Scientist: The target is a DUF6957 family protein from Moritella, and the binder is a nanobody.

The target sequence: MITEIKDWYIVDVYKDKLFEERIGKVLWGIVIHDEQGRFKTGDYVCTSRLLKISPEKREAYTRTGSSYLLHGSGERVGIAHDDLAIISMGVSPSELDCIKNGFD

The starting nanobody, numbered sequentially like the target: QVKLEESGGGLVQAGGSLRLSCAASGRTSSISAMGWFRQTPGKERELVAAISWSGGPTHYADSVKGRFTISRDNAKSTVYLQMNSLKPEDTAVYYCAAKLYYESFLYWGPGTQVTVSS

Predicted complex (target, then binder):
């Protein structure tokens, strides 16, 4: 099952606002196309925890088995765990005071 | 899955108050966040307020800050929206939404109409 997204963020989730211990990653982006029809074009998506992400190959996979294709450019940001619930309700990472990170 | 039911909507004069409630049933132990959205005809739903289910932060749209308060009662699996100093622009269908830890999509209630007369 593949969901295609644009304007995406790799979101590193940290234990707290000291940003010393990363506890997981999620993907946040704007849906272009969803094979299952659960999202409409233009909807946001905030994924469950990522298992693998490869920006070079334009793909990401969640621990629950969902696949994402990454269109265009994206950003990598860090948030505290407390803010994960907020972005999951549709607040974009750009609306939060996030730590900017580079790709590794 | 969860099922959401809103209550508390209605007609109120500008400057008045309403309190919305949304009770969740089903797999409520998996809820990670709940919130309120609203929609006027011809516009997309907009987030009004969100609350973390585990004691994290709240979030409010700029248009409602200082007037609306979101709260929760985990024992009753219920989220509330206290709406004070209501304005005609707050007229909309208000939808309760829930996010579960293991899913990427939101569960939605059927919505409740709030109408603020001038």
């Amino acid at each position: 099952m593949i969901t295609e997204i644009k304007d995406w963020y790799i979101v590193d989730v940290y234990k707290d606002k000291l940003f010393e211990e990363r506890i997981g990653k999620v993907l946040w982006g704007i849906v272009i196309h969803d094979e299952q029809g659960r999202f409409k074009t233009g909807d946001y998506v905030c994924t469950s925890r990522l298992l693998k992400i490869s920006p070079e190959k334009r793909e990401a996979y969640t621990r629950t088995g969902s696949s994402y294709l990454l269109h265009g450019s994206g950003e990598r940001v860090g948030i505290a765990h407390d803010d994960l619930a907020i972005i999951s309700m549709g607040v974009s990472p750009s609306e939060l005071d996030c730590i900017k990170n580079g790709f590794d | 899955q969860v099922k959401l039911e809103e209550s508390g909507g209605g007609l109120v004069q500008a400057g008045g108050s309403l309190r919305l409630s949304c009770a969740a049933s089903g797999r409520t132990s998996s809820i990670s966040a709940m919130g309120w959205f609203r929609q006027t005809p011809g516009k997309e739903r907009e987030l009004v307020a969100a609350i973390s289910w585990s004691g994290g932060p709240t979030h409010y749209a700029d248009s409602v800050k200082g007037r609306f308060t979101i709260s929760r009662d985990n024992a009753k699996s219920t989220v509330y929206l206290q709406m004070n100093s209501l304005k005609p622009e707050d007229t909309a269908v208000y939808y309760c939404a829930a996010k579960l830890y293991y899913e990427s999509f939101l569960y939605w209630g059927p919505g409740t109409q709030v109408t603020v007369s001038s």

Colleague: The structures here are computed, and so are the verdicts on each swap: they come from predicted interfaces, not from measured affinities.

Scientist: The first trial makes two swaps in the binder's CDR2, Gly56Ser and Thr58Gln. What do they do?

Colleague: Together they are expected to leave affinity about where it is, so neither is kept. Gly56 only grazes the target's Asp82, and Ser56 does the same. Thr58 has an equally faint touch on the target's Ile86, and the longer Gln58 adds nothing firm. Both positions seem to sit at the edge of the contact, where a modest polar side chain finds little to hold.

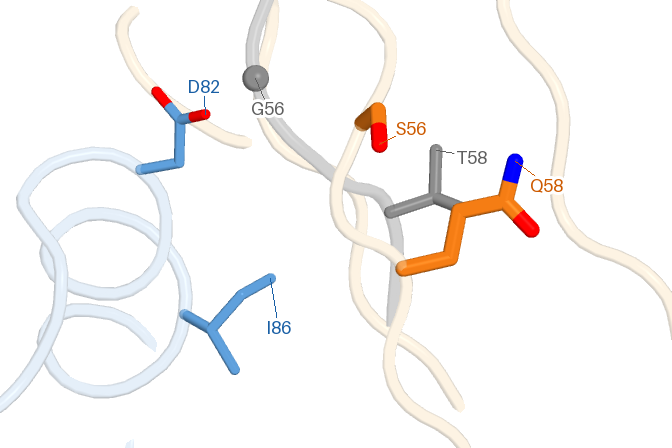
Gly56Ser and Thr58Gln near the target's Asp82 and Ile86, with the old side chains in gray, the new ones in orange and the target's residues in blue. Only one of the repeated predictions is pictured each time, with dashes for its possible hydrogen bonds; the text follows the consensus of the predictions, so the two can differ.

Scientist: Next, on the same starting design, Ala33Met in CDR1 comes with Phe105Trp in CDR3. How does that pair fare?

Colleague: It is predicted to impair binding severely, and the starting design stays the best design so far. Before the change, the binder's Ala33 rests against the target's Ala85 and Met89, while Phe105 has no steady contact with the target. Afterward the model can't settle on a trustworthy placement, so there are no new contacts to read. Both swaps add bulk, and crowding is a plausible reason, but the trial can't say which side chain is responsible.

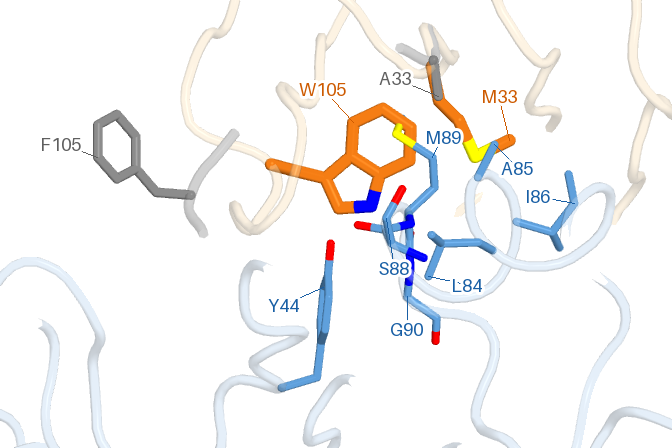
Ala33Met and Phe105Trp laid onto the earlier design's pose, near target residues including Ala85, Ile86 and Met89.

Scientist: The third trial stays with the starting design and changes CDR2 twice, Ala50Trp and His59Ile. What is the verdict?

Colleague: This pair is expected to hurt badly, and neither swap is carried forward. Ala50 normally sits against the target's Met89, and His59 covers the target's Ile86 and Val91. With both replaced, the predicted placement is again unreliable. Tryptophan is far larger than alanine, so a lack of room at position 50 may be the trouble, though His59Ile can't be cleared.

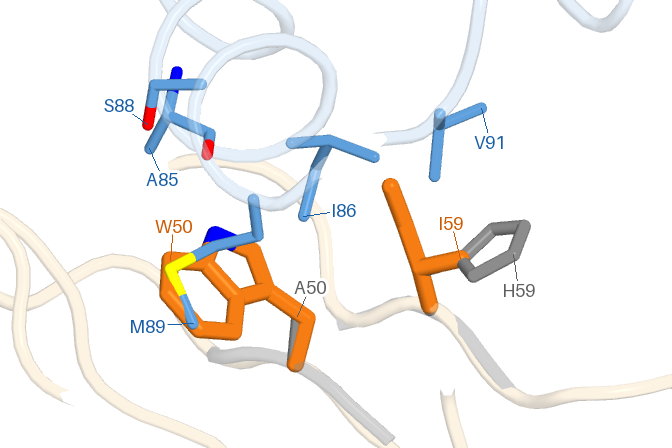
Ala50Trp and His59Ile laid onto the earlier design's pose, near target residues including Ile86, Met89 and Val91.

Scientist: Now the opposite direction in size, still on the starting design: Ala33Gly and Ala50Gly. Does trimming both matter?

Colleague: Hardly, by the predictions: affinity is expected to stay about the same, and the alanines remain. Gly33 trades packing on Ala85 and Met89 for a hydrogen bond between its backbone and that of the target's Met89. Gly50 keeps only light touches on the target's Ala85, Ser88 and Met89. The binder also shifts its pose, which may let it make up for the lost methyl groups.

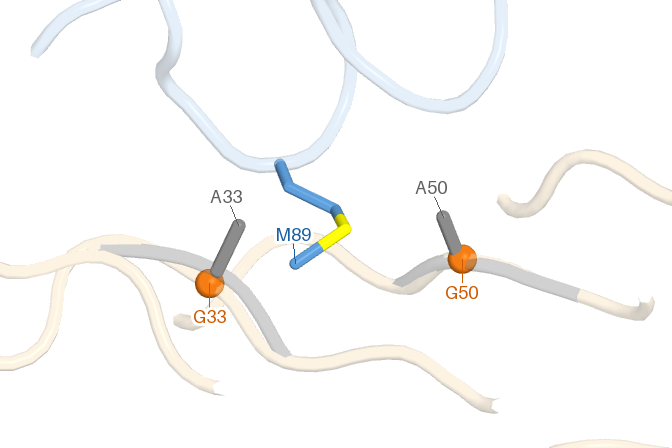
Ala33Gly and Ala50Gly near the target's Met89, with the old binder laid onto the new pose.

Scientist: The fifth trial moves to CDR3 with Lys99Tyr and Tyr101Glu. What happens there?

Colleague: The pair is predicted to improve binding, and both swaps are carried forward. Lys99 touches only the target's Ser88, whereas Tyr99 spreads over Leu84, Ala85 and Ser88. Tyr101 has no steady partner, but Glu101 hydrogen-bonds to the target's His81 and also lies against Leu84. Nearby, the binder's Tyr102 picks up the target's Val26 and Arg49, and Leu47 takes over from Ala33 against Met89. A broader ring at 99 and an acid beside a histidine both look suitable, but the trial doesn't divide the credit.

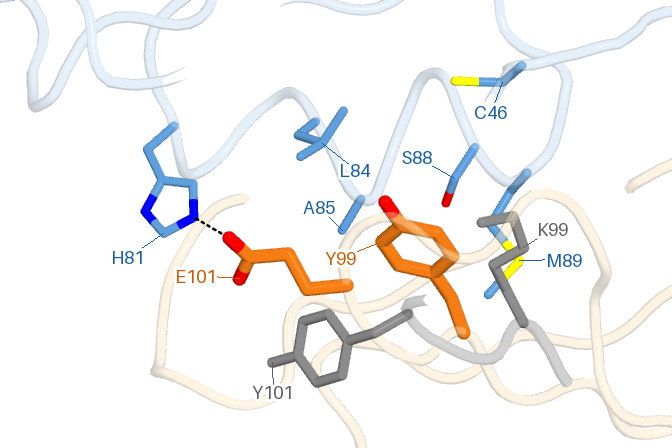
Lys99Tyr and Tyr101Glu near target residues including His81, Leu84 and Ser88.

Scientist: On that new best design so far, the next trial combines Pro57Asp in CDR2 with Tyr99Lys in CDR3. What is expected?

Colleague: The combination is expected to reduce affinity, so Pro57 and Tyr99 stay. Pro57 packs on the target's Asp82. Asp57 instead places a negative charge close to two others, the target's Asp82 and Asp83, and repulsion is a likely part of the cost. Lys99 falls back to touching Ser88 alone, and Glu101 loses its hydrogen bond to His81. A new hydrogen bond from the binder's His59 to the target's Glu95 doesn't rescue the pair.

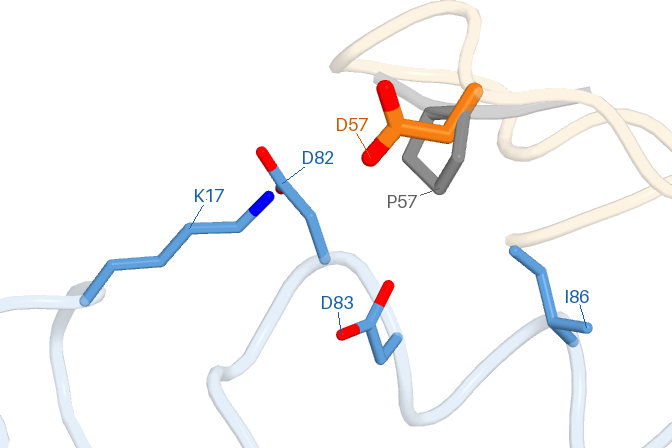
Pro57Asp near target residues including Asp82, Asp83 and Ile86.

Scientist: Tyr99Lys returns in the seventh trial, this time with Tyr102Ser, also in CDR3. Is the result similar?

Colleague: No, this pair is expected to make little difference, though it isn't adopted. Lys99 again keeps only Ser88, and Glu101 again loses His81. Ser102 gives up everything Tyr102 covers: the target's Val26, Arg49 and Leu84. The contacts alone would suggest a loss, and they don't explain why none is predicted; Ala33 regaining Met89 is the only listed compensation. Since Tyr99Lys appears in both trials, suspicion in the previous one leans toward Pro57Asp, without proof.

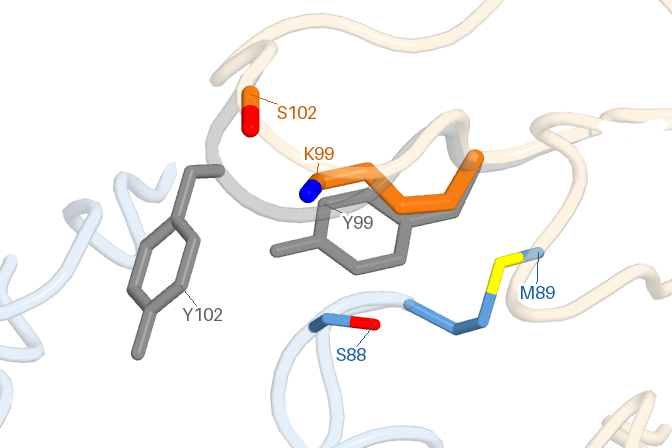
Tyr102Ser and Tyr99Lys near the target's Ser88 and Met89, with the old binder laid onto the new pose.

Scientist: The eighth trial keeps Tyr99 and makes Tyr102Trp and Ser104Asp in CDR3. How do they do?

Colleague: They are expected to enhance affinity, and both join the best design so far. Trp102 holds the contacts of Tyr102 and extends to the target's Val13, Ile23 and Gly24. Ser104 packs on the target's Thr47; Asp104 keeps that, reaches Ser48 and forms a salt bridge with Arg38. A larger aromatic surface and a pairing of opposite charges both fit the gain, but their shares aren't separated here.

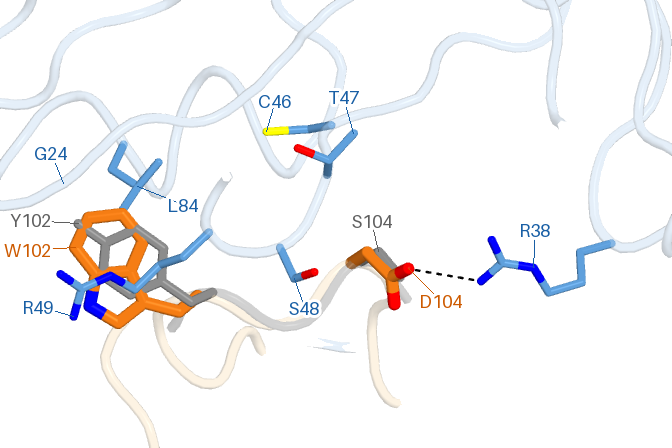
Tyr102Trp and Ser104Asp near target residues including Arg38, Thr47, Arg49 and Leu84.

Scientist: With those in place, Glu101Asp is tried alone. Does the shorter acid change anything?

Colleague: It is predicted to leave binding about as it was, and Glu101 stays. Asp101 still hydrogen-bonds to the target's His81 and packs on it, losing only the contact with Leu84. The shared acidic group seems to matter more than its reach.

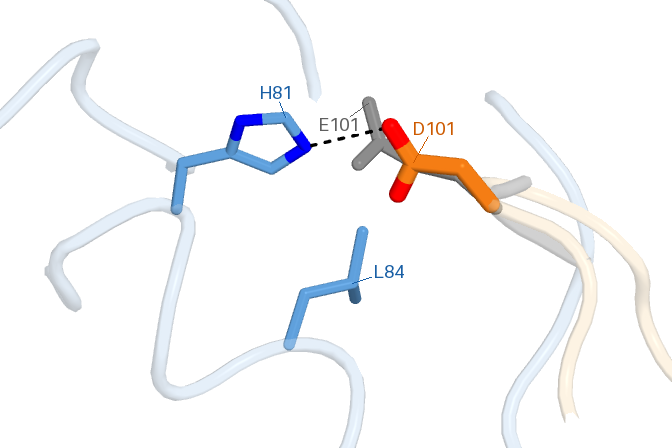
Glu101Asp near the target's His81 and Leu84.

Scientist: Position 57 comes up again, with Pro57His on its own. What does histidine do there?

Colleague: It isn't expected to help or hurt noticeably, so proline remains. His57 still packs on the target's Asp82 and gains a hydrogen bond to Asp83. One added polar contact evidently doesn't guarantee a better prediction; the contacts don't show what offsets it.

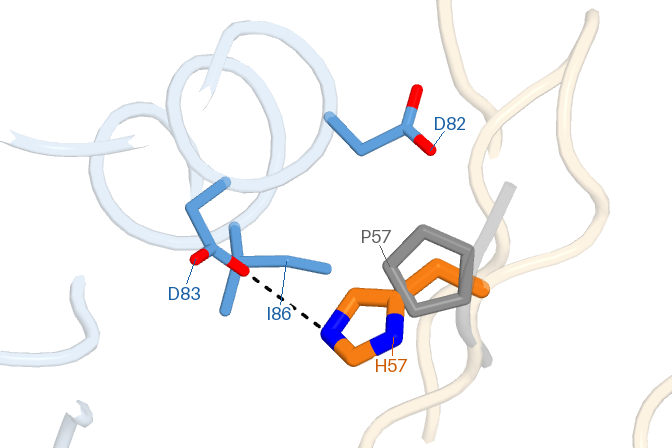
Pro57His near the target's Asp82, Asp83 and Ile86.

Scientist: And Pro57Ala, also alone?

Colleague: That one is predicted to improve binding, and Ala57 is carried forward. It still packs on the target's Asp82, and its backbone now hydrogen-bonds to that residue. Two CDR2 neighbors join in: Ser52 hydrogen-bonds to Asp82, and so does the backbone of Gly55. Proline's ring restricts its backbone, so a likely reason is that alanine lets this stretch of the loop meet the acid better.

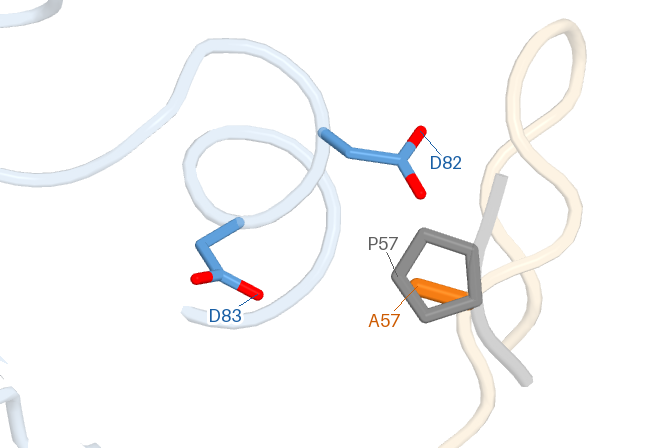
Pro57Ala near the target's Asp82 and Asp83.

Scientist: The twelfth trial pairs Ala33Ser in CDR1 with Asp104Ser in CDR3. Where does that leave the design?

Colleague: Weaker, by prediction: the pair is expected to hurt, and the best design so far is unchanged. Ser33 still packs on the target's Ala85 and adds a hydrogen bond to its backbone. Ser104, however, loses the salt bridge with the target's Arg38 and the contact with Ser48, keeping only Thr47. The missing charge pair is the likelier cause, though Ala33Ser isn't tested by itself.

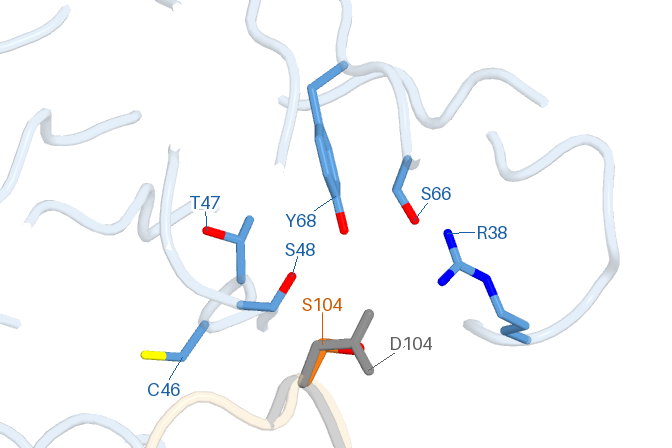
Asp104Ser near target residues including Arg38, Thr47 and Ser48.

Scientist: Next is a single swap in CDR1, Gly35Val. What does the added side chain do?

Colleague: It is predicted to impair binding severely, and Gly35 stays. Glycine makes only slight contact with the target's Met89, yet with valine the model no longer gives a placement to trust. Valine is bulkier, so the likely reason is that this spot has no room for a side chain. Here no second swap shares the blame.

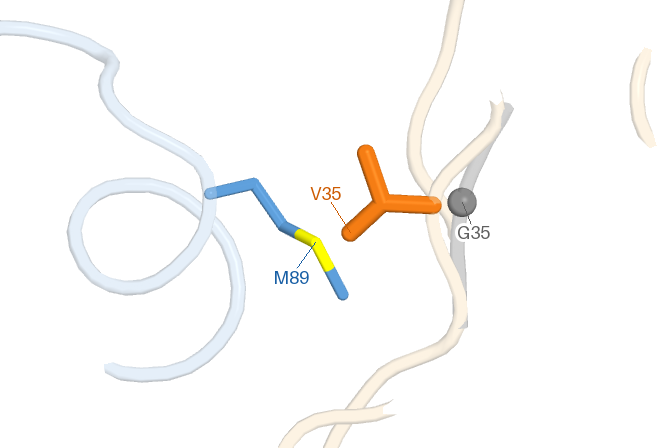
Gly35Val laid onto the earlier design's pose, near the target's Met89.

Scientist: Leu106Ile in CDR3 keeps the same atoms in a different arrangement. Is that neutral?

Colleague: It isn't expected to be: the swap is predicted to reduce affinity, and Leu106 is retained. Both residues pack on the target's Met89, and the binder's Ala97 even joins them there, while Ala57 loses its packing on Asp82. These contacts explain the drop only weakly. The different branching of isoleucine may fit less well against the methionine.

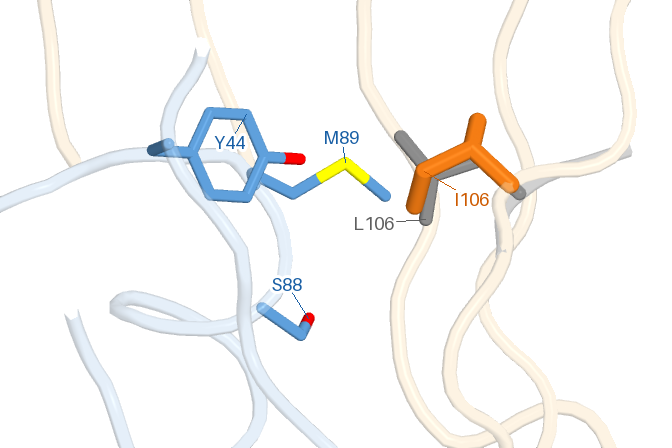
Leu106Ile near the target's Tyr44, Ser88 and Met89.

Scientist: The fifteenth trial makes Trp102Tyr and Asp104Ser together, undoing two earlier swaps. What follows?

Colleague: The reversal is expected to hurt, so Trp102 and Asp104 both stay. Tyr102 keeps the target's Val26, Arg49 and Leu84 but lets go of Val13, Ile23 and Gly24. Ser104 again loses the salt bridge with Arg38. Less aromatic cover and a lost charge pair both fit the result, and this trial can't rank them.

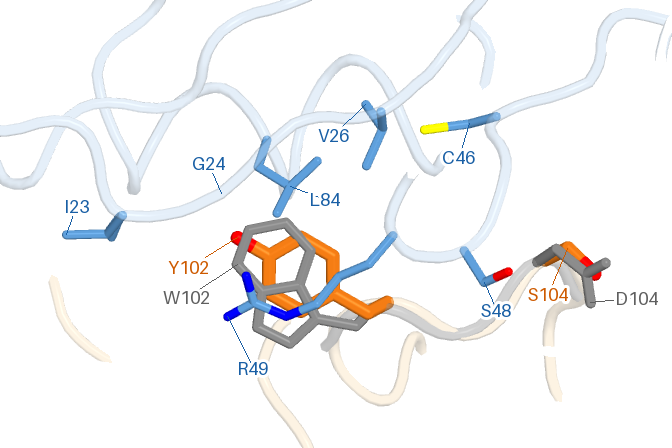
Trp102Tyr and Asp104Ser near target residues including Ile23, Val26, Arg49 and Leu84.

Scientist: Trp102Tyr then appears with Gly56Arg in CDR2, while Asp104 is left alone. Does that differ?

Colleague: It does: this pair is expected to leave affinity nearly unchanged, and it isn't adopted. Tyr102 gives up the same three contacts as before. Arg56 forms a salt bridge with the target's Asp82, but Ser52 and the backbone of Gly55 lose their hydrogen bonds to that same residue. The new charge pair may simply replace what its neighbors supply. Either Trp102Tyr costs little, or Arg56 covers the cost.

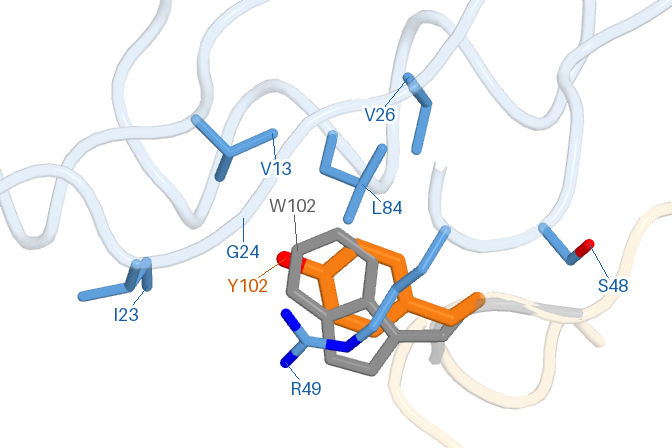
Trp102Tyr near target residues including Val13, Ile23, Arg49 and Leu84.

Scientist: And Ala57Leu, a larger greasy side chain at the position that now holds alanine?

Colleague: It is predicted to bind about as well as the best design so far, so Ala57 stays. Leu57 packs more widely, over the target's Asp82, Asp83 and Ile86, but its backbone no longer hydrogen-bonds to Asp82. The two effects plausibly balance.

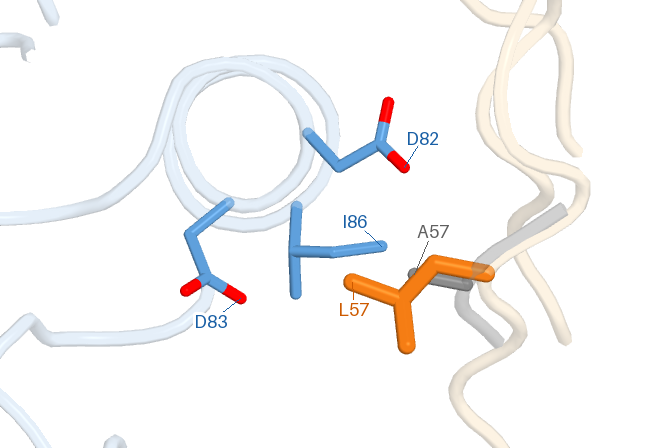
Ala57Leu near the target's Asp82, Asp83 and Ile86.

Scientist: Which design stands at the end?

Colleague: The one carrying Pro57Ala, Lys99Tyr, Tyr101Glu, Tyr102Trp and Ser104Asp, which is expected to bind far better than the starting nanobody.

The final design: QVKLEESGGGLVQAGGSLRLSCAASGRTSSISAMGWFRQTPGKERELVAAISWSGGATHYADSVKGRFTISRDNAKSTVYLQMNSLKPEDTAVYYCAAYLEWEDFLYWGPGTQVTVSS

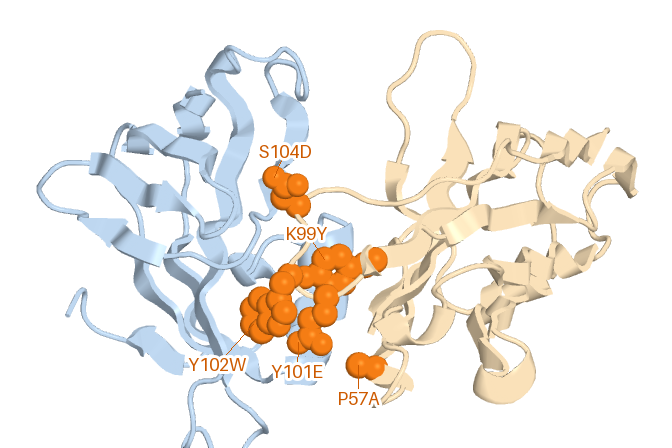
The whole final complex, with the target in pale blue, the binder in pale orange and the side chains that differ from the start as orange spheres.

Scientist: So what does this target want from a binder?

Colleague: The predictions favor a compact center built around the target's Met89. Leucine suits binder position 106 better than isoleucine, and position 35 should stay glycine. Positions 33 and 50 tolerate glycine together, while large side chains there appear in pairs that fail badly, so small residues are the safer choice.

Around that center, polar and charged partners matter. An acid at 101 suits the target's His81, and glutamate and aspartate look equivalent. Aspartate at 104 suits Arg38; both trials that remove it are predicted to do worse, though each includes another swap. Facing Asp82, alanine at 57 is preferred to proline or histidine, with leucine about equal to alanine. Another acid there is best avoided, since the one trial of it, itself a pair, is expected to hurt.

Scientist: And the aromatic residues?

Colleague: They deserve more caution. Trp102 covers the most target surface, reaching Val13, Ile23, Gly24, Val26, Arg49 and Leu84, but its own benefit is never isolated, and tyrosine may do nearly as well. Tyr99 packs more broadly than lysine, yet its value is equally unsettled. His59, which covers Ile86 and Val91, is replaced only alongside Ala50Trp, so its importance stays open. The broader lesson is to match charge at the rim, keep the center small where space is short, and not assume that one more contact means a stronger predicted interface.